Engineer: A lone tryptophan sits in a loop at our site, among leucines, cysteines and scattered charges. The target is a 4Fe-4S dicluster domain-containing protein from a Syntrophomonadaceae bacterium, and the design is a 71-residue minibinder.

Target: MKRIFVNAEACTGCGLCQLLCSVHKTGQWHPALARIKIKEMPELELNVPVLCLHCSNPPCEVYCVMNLIYKDPNTGYTLRREDKCIGCRACEIACPFSAAVMDPIREVVVNCDLCEGDPLCVSGCPEGALLYMEDSEAGERKRKAAVSLGAWRASRPRDGRGSL

Starting binder: GEKIIIIIIIIKIVKMLVAKEAKKEIKEIGEESMEQLPKKERKKKLRKPIKKMRKKMKEAIEEVIEEILKQ

The predicted pose of the binder on its target:
Amino acid sequence: MKRIFVNAEACTGCGLCQLLCSVHKTGQWHPALARIKIKEMPELELNVPVLCLHCSNPPCEVYCVMNLIYKDPNTGYTLRREDKCIGCRACEIACPFSAAVMDPIREVVVNCDLCEGDPLCVSGCPEGALLYMEDSEAGERKRKAAVSLGAWRASRPRDGRGSL
Amino acid sequence: GEKIIIIIIIIKIVKMLVAKEAKKEIKEIGEESMEQLPKKERKKKLRKPIKKMRKKMKEAIEEVIEEILKQ
């Protein structure tokens, strides 16, 4: 199952992913219409791209009073019958990441659909903060990135480096 | 090591400047008539500025690395 993995440490908060998503999905440039949101966390000096992770046991499915949210048995993706949505936002509240998004024009809740296997937010991210890959590949890349960062840190001078 | 830190900082700045230019171009495209197009056509129109941005970024980064290595 391919999905989008987030390396928040690489994100600069530029918002290009939100721009691309909103224009692709709706034809309008507006962050509110994007299905990916940049959560600014200035207290941690971090910007976190948030989007639907297509969870195996999604809380959004449980809390949808209209029973519109389901797992595709072939792909494992979380799908919605958007045309029946009443806009109650229970699924958004239930999502631990708040990755379900209210479309303020259509007045329905939507989530990332992976652009049918070709996500523009991934190809358009200048920092590589968004990666579209299999779960097994994501695990291997995290291990390789940790090794590369460690090698880079070991090459730095130790002056002024906070010994902790 | 000190050259490596300087290269990383300059590459971050270059990426930010190129991304800012691409963002402006995509905003202009989105404001002009994309609402009238099907989703597939909007996706196709967005691929060109993305590809342009990535090409400019690669070229600018290579130029920075080349200039620093001359020293």

Analyst: All structures and binding effects here are computed, with none measured. Each step modifies the incumbent, the best design so far, and is compared with it.

Engineer: The first step is K39R/R47Y/M53G/M57L, all in the binder's second helix. What happens?

Analyst: Predicted binding stays about level. The set swaps one positive side chain for another, turns an arginine into an aromatic and replaces two methionines. Neither the start nor this variant has a reliable placement on the target, so there are no contacts to compare. The start remains the incumbent.

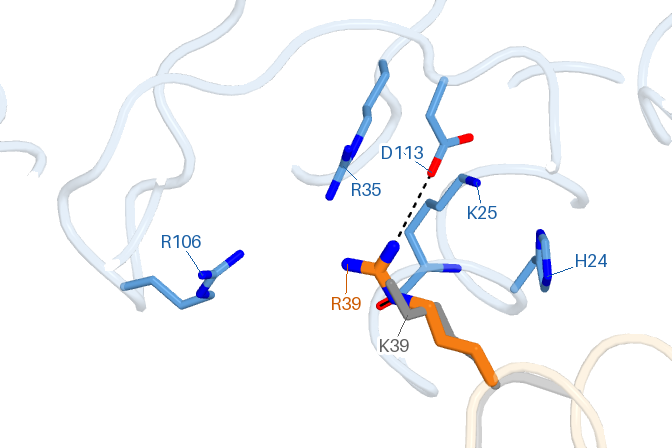
K39R near target His24, Lys25, Arg35, Arg106 and Asp113, with the old side chain gray, the new one orange and target residues blue, as in all close-ups. Dashes in these pictures mark polar contacts in a single prediction; some don't hold up in repeat predictions, and the text doesn't count them.

Engineer: What about K15Y/E35D/K39L/M53L?

Analyst: That combination is predicted to diminish binding, and it is dropped. It removes a positive charge from each binder helix, shortens an acid in the connecting loop and puts a branched side chain at 53. The docking remains uncertain, and no single substitution can be blamed.

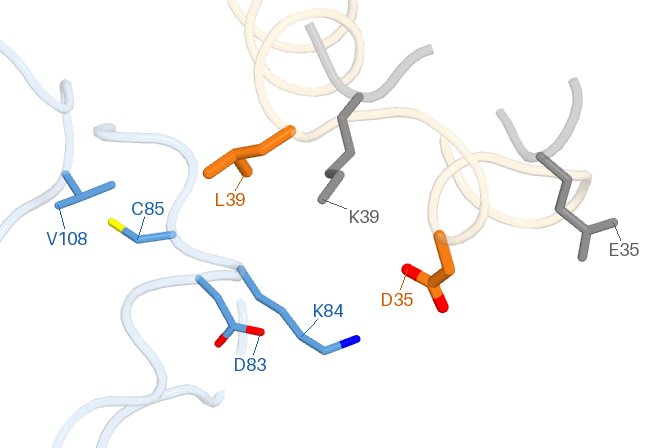
K39L and E35D near target Asp83, Lys84, Cys85 and Val108, with the old binder laid onto the new pose.

Engineer: And R42K alone, in the second helix?

Analyst: The prediction is for diminished binding. Lysine keeps the charge but lacks arginine's flat guanidinium group, which can donate hydrogen bonds in several directions. Charge alone may therefore be insufficient here, though no dependable contacts show it.

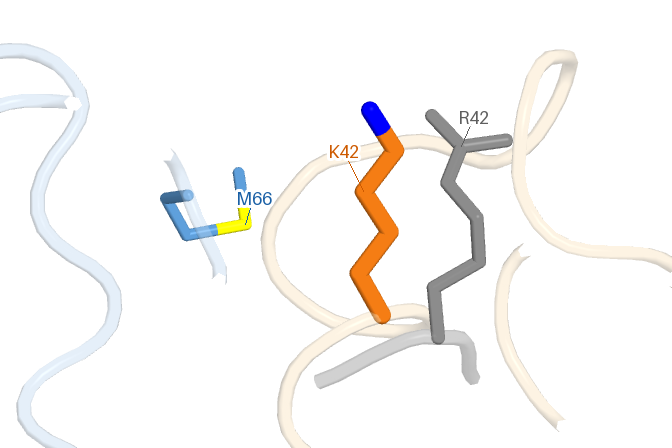
R42K near target Met66, with the old binder laid onto the new pose.

Engineer: How does K43N/R47L fare?

Analyst: The pair is expected to diminish binding. Two long, positive side chains a helical turn apart give way to a short amide and a hydrophobe. With the binder's position unresolved, I cannot say which loss matters.

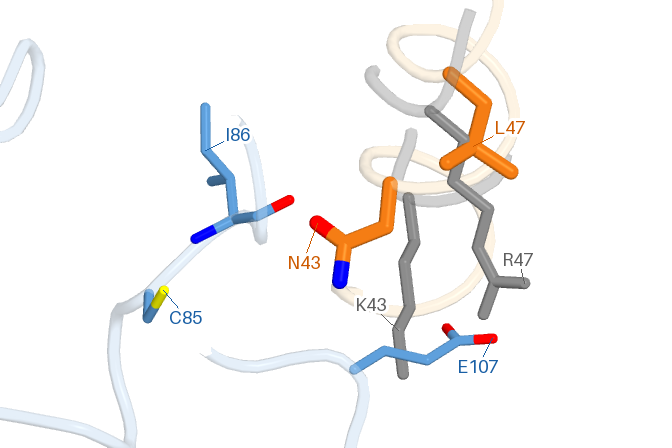
K43N and R47L near target Cys85, Ile86 and Glu107, with the old binder laid onto the new pose.

Engineer: Moving to the first helix, what does K27M do?

Analyst: It makes no appreciable difference to predicted binding. Methionine keeps much of lysine's reach without the charge, but the binder still finds no definite seat. We stay with the start.

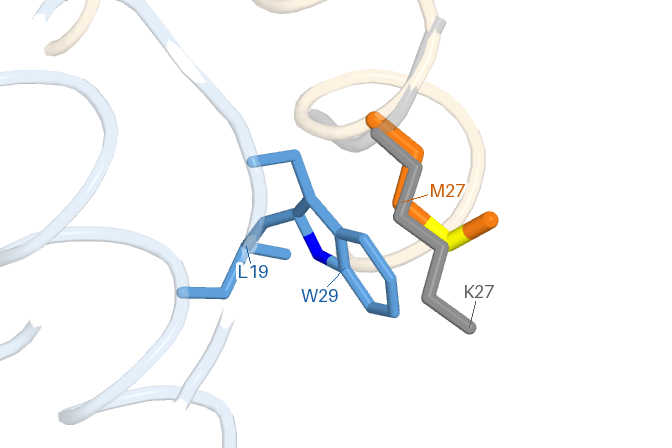
K27M near target Leu19 and Trp29.

Engineer: Next is K39E/R42L/R47H/M53L.

Analyst: Modelled binding diminishes. The second helix becomes much less positive, with one charge reversed and two arginines replaced, while Met53 becomes leucine. There is no trustworthy interface to help separate these effects.

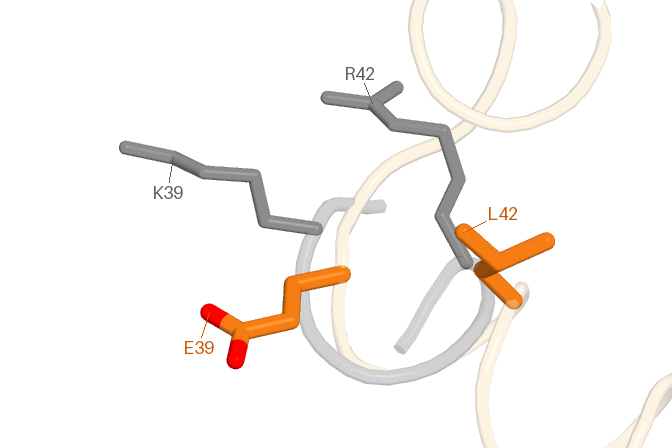
R42L and K39E, with the old binder laid onto the new pose and no target residue close enough to draw.

Engineer: What if R42T comes by itself?

Analyst: It is predicted to diminish binding. Threonine is short, neutral and less comfortable in a helix. Since lysine also falls short here, I infer that something particular to arginine is useful, although the pose is too uncertain to say what.

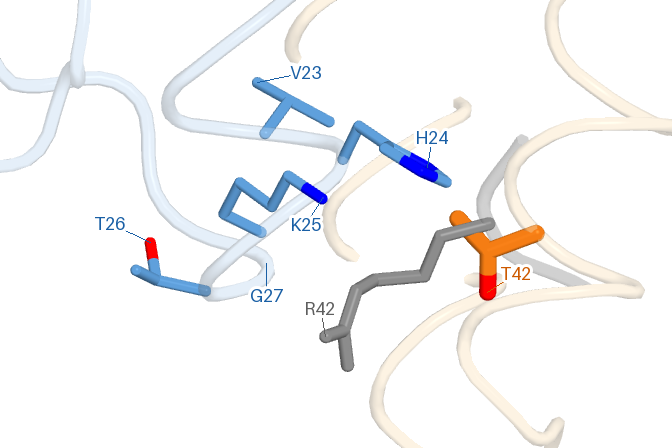
R42T near target Val23, His24, Lys25, Thr26 and Gly27.

Engineer: And K23I, in the first helix?

Analyst: Computed binding is essentially unchanged. A branched hydrophobe replaces a flexible, charged side chain without settling the binder onto the target. It is not carried forward.

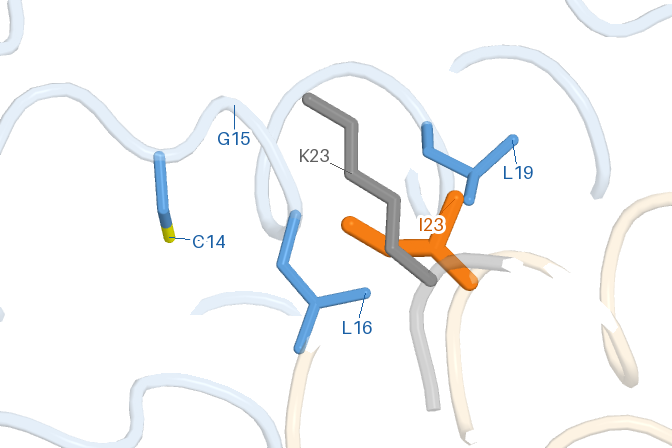
K23I near target Cys14, Gly15, Leu16 and Leu19.

Engineer: What does G1S do at the binder's N-terminus?

Analyst: The predicted effect on binding is negligible. Serine adds a small hydroxyl-bearing side chain to a loop at the tip of the chain, and no credible contact appears. The incumbent keeps its glycine.

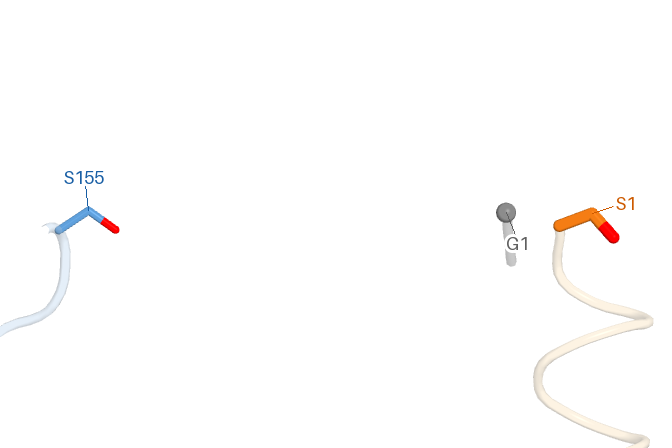
G1S near target Ser155.

Engineer: How about K23V?

Analyst: Binding is predicted to hold roughly steady. Valine is a smaller relative of isoleucine and behaves similarly here, again leaving the docking undefined. Lys23 stays in the binder.

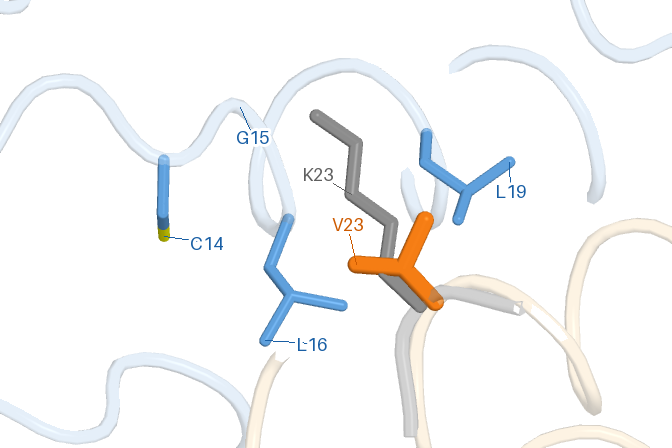
K23V near target Cys14, Gly15, Leu16 and Leu19.

Engineer: Then R42Y/K43N?

Analyst: Together they diminish predicted binding. Neighbouring positive residues in the second helix become an aromatic and an amide. That fits the earlier preference for binder Arg42, but position 43 changes too, and no reliable contacts distinguish them.

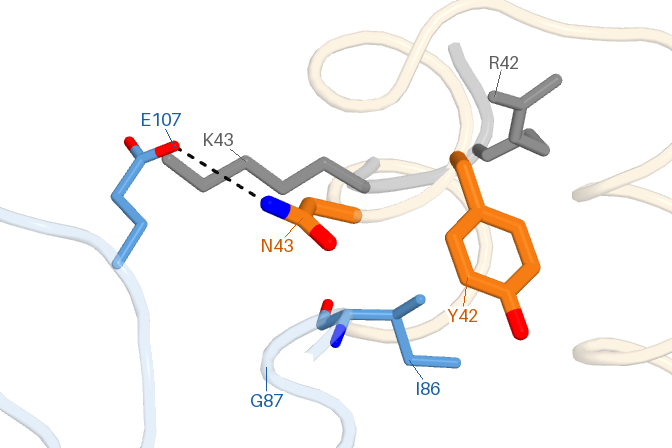
R42Y and K43N near target Ile86, Gly87 and Glu107, with the old binder laid onto the new pose.

Engineer: What comes of K15R/I26P/R42S/M53S?

Analyst: This set is expected to diminish binding. Position 15 stays positive, but proline may disrupt the first helix, and two long side chains in the second shrink to serine. Those are chemical suspicions only, because the complex remains poorly defined.

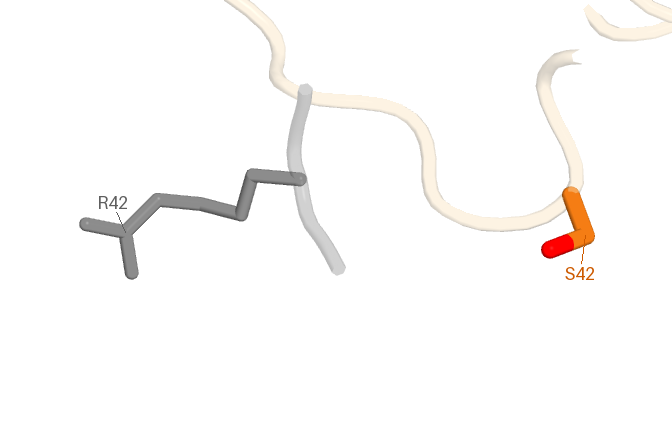
R42S, with the old binder laid onto the new pose and no target residue close enough to draw.

Engineer: And K23F/G30A/R47N/R54Q?

Analyst: Diminished binding is the prediction. The first helix gains an aromatic ring and a methyl group, while the second trades two arginines for neutral amides. Without a firm pose, the result says little about any one of them. The start is still the incumbent.

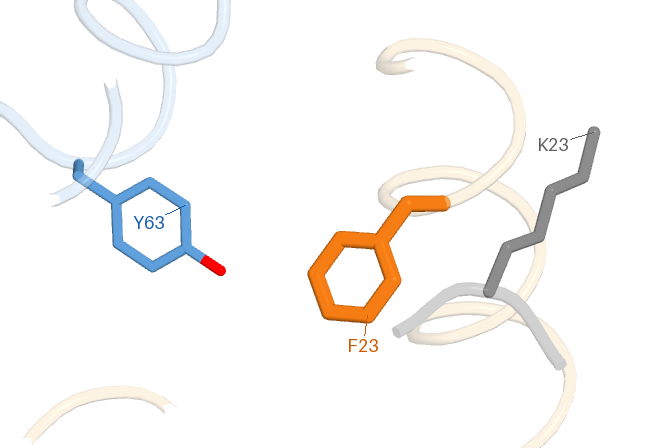
K23F near target Tyr63, with the old binder laid onto the new pose.

Engineer: The next step is K39E/R47K, both in the second helix. What changes?

Analyst: The pair is predicted to boost binding greatly, and it becomes the incumbent. The binder now has a well-defined position. Its Glu39 rests against target His24 and Lys25 and forms a salt bridge with Lys25, despite having the like-charged target Asp113 nearby. Binder Lys47 makes a salt bridge with target Asp118 and lies against Leu120.

The helix thus presents an acid to a target base and a base to a target acid, which plausibly fixes its position. Neither substitution appears alone, so they share the credit. K39E is also part of the earlier set that replaces Arg42 and loses ground, so it is no guarantee in itself.

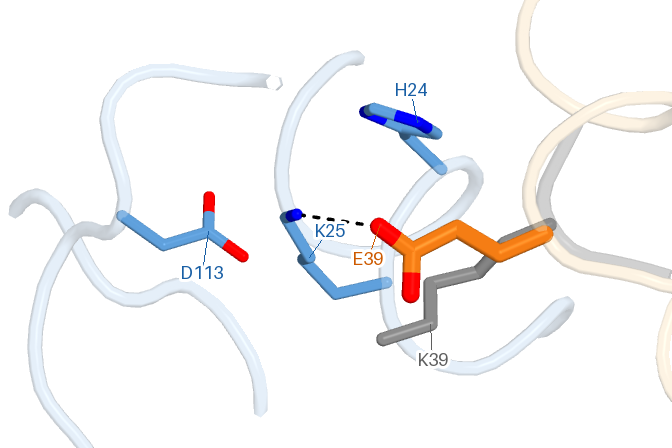
K39E near target His24, Lys25 and Asp113.

Engineer: On that incumbent, what does E35Q/L46K do?

Analyst: Predicted binding diminishes sharply, and the defined pose is lost. In the incumbent, the binder's loop residue Glu35 touches target Gly27 and Gln28 and hydrogen-bonds to Gln28. Binder Leu46, in the second helix, nestles among target Leu20, Val23, His24 and Leu120. Lysine would bring a charge into that largely nonpolar patch, which seems the likelier problem, though the neutralized acid may contribute. Both are discarded.

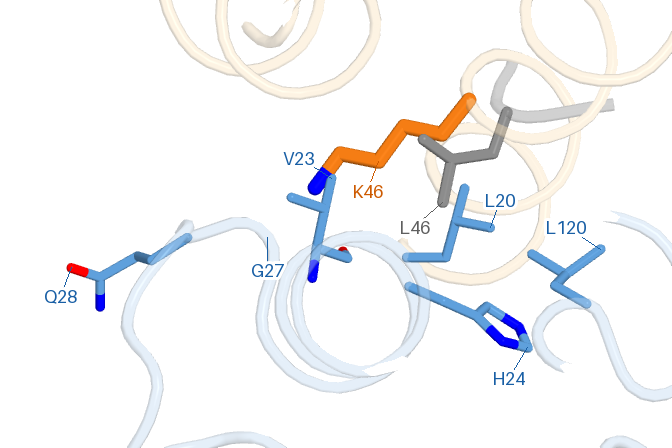
L46K near target Leu20, Val23, His24, Gly27, Gln28 and Leu120, with the variant laid onto the earlier design's pose.

Engineer: What about K15I/G30S/E39F/K47R?

Analyst: It is predicted to diminish binding severely, leaving no dependable placement. The incumbent's Lys15 forms a salt bridge with target Glu127, and its Glu39 forms one with target Lys25. Neither isoleucine nor phenylalanine can do that. Position 47 returns to arginine where lysine pairs with target Asp118, and serine adds a polar group where binder Gly30 only grazes target Val23, Gly27 and Gln28. Losing the charge pairs is a reasonable explanation, but the substitutions cannot be judged separately. The incumbent stands.

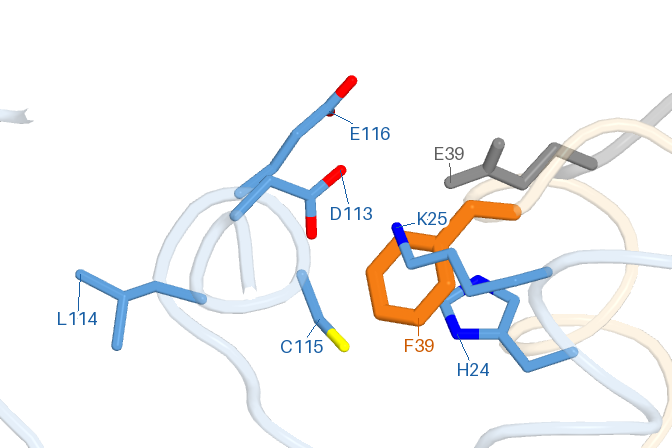
E39F near target His24, Lys25, Asp113, Leu114, Cys115 and Glu116, with the variant laid onto the earlier design's pose.

Engineer: And G30A alone, in the first helix?

Analyst: It is predicted to boost binding, and it is carried forward. Where glycine just brushes the target, alanine's methyl group sits against target Val23. The gain probably comes from filling a small nonpolar gap, perhaps helped by alanine's stronger preference for a helix. The earlier set containing G30A fares differently, but it has other substitutions and is built on the undocked start.

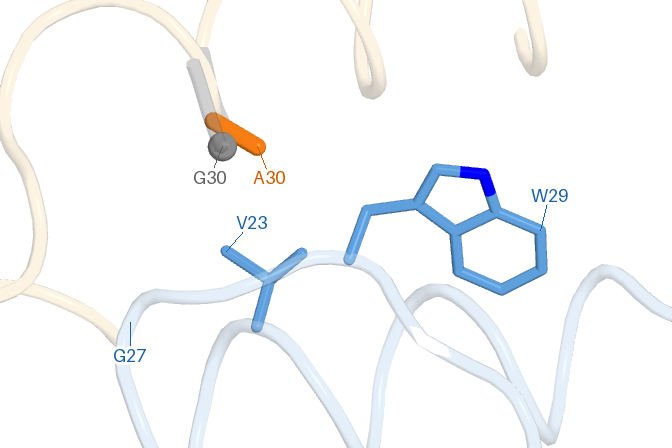
G30A near target Val23, Gly27 and Trp29.

Engineer: What follows from K15H/A19K/K23M/R54H?

Analyst: Modelled binding gets a boost, making this the incumbent. In the first helix, His15 gives up lysine's salt bridge with target Glu127 but hydrogen-bonds to it and lies against it. Lys19 now supplies that salt bridge. It keeps alanine's contact with target Pro126, reaches Cys14 and hydrogen-bonds to Thr12. Binder Met23 loses lysine's hydrogen bond to the target Cys14 backbone but still covers Leu16 and Leu19, which suit an uncharged side chain.

In the second helix, His54 retains arginine's hydrogen bond to the backbone of target Ser123 and adds contact with Pro126. Binder Met53 shifts from target Gly124 to Pro126, while binder Ile50 loses touch with Ser123. Closer engagement around Pro126 and Glu127 may explain the gain, but no substitution is isolated.

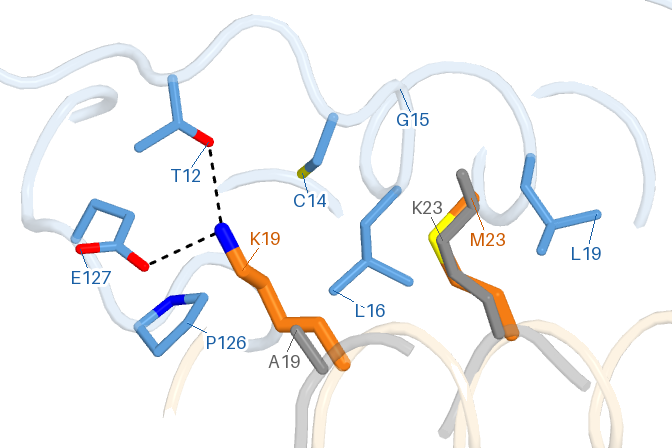
K23M and A19K near target Thr12, Cys14, Gly15, Leu16, Leu19, Pro126 and Glu127.

Engineer: Which design is best overall?

Analyst: That last one, which carries K15H/A19K/K23M/G30A/K39E/R47K/R54H. It is predicted to bind far better than the start, with a confidently modelled interface.

Final binder: GEKIIIIIIIIKIVHMLVKKEAMKEIKEIAEESMEQLPEKERKKKLKKPIKKMHKKMKEAIEEVIEEILKQ

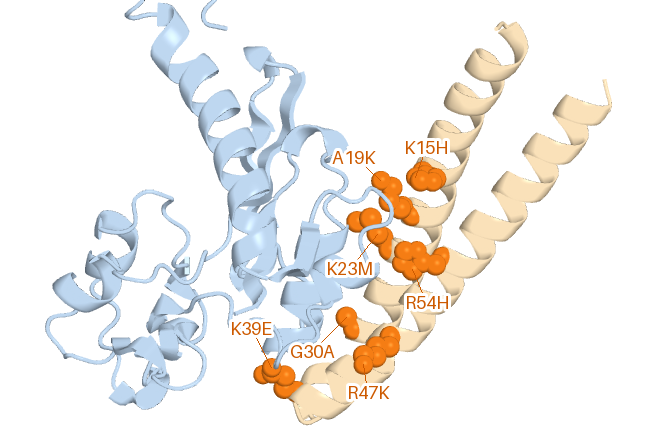
The whole final complex, with the target pale blue, the binder pale orange and the side chains that differ from the start as orange spheres.

Engineer: So what does this target want from a binder?

Analyst: The predictions favor a nonpolar centre with matched charges around it. Binder Met23, Ile26, Leu46, Ile50 and Met53 cover the target's leucines at 16, 19, 20 and 120, and a small alanine at binder position 30 meets target Val23. The binder's Lys27 lies along target Leu19 and Trp29.

At the rim, they favor an acid at binder position 39 for target Lys25, lysines at 43 and 47 for target Asp118, and a lysine at 19 for target Glu127. Binder His15, Glu35 and His54 add hydrogen bonds. Arginine is preferred at 42, where it hydrogen-bonds to the backbone of target Val23, His24 and Lys25 in the final model. Every step that replaces it diminishes predicted binding, although all of those are built on the start.

They argue against replacing that arginine, putting a charge at 46 or swapping the rim's charged partners for hydrophobes, with the last two cautions resting on combined substitutions.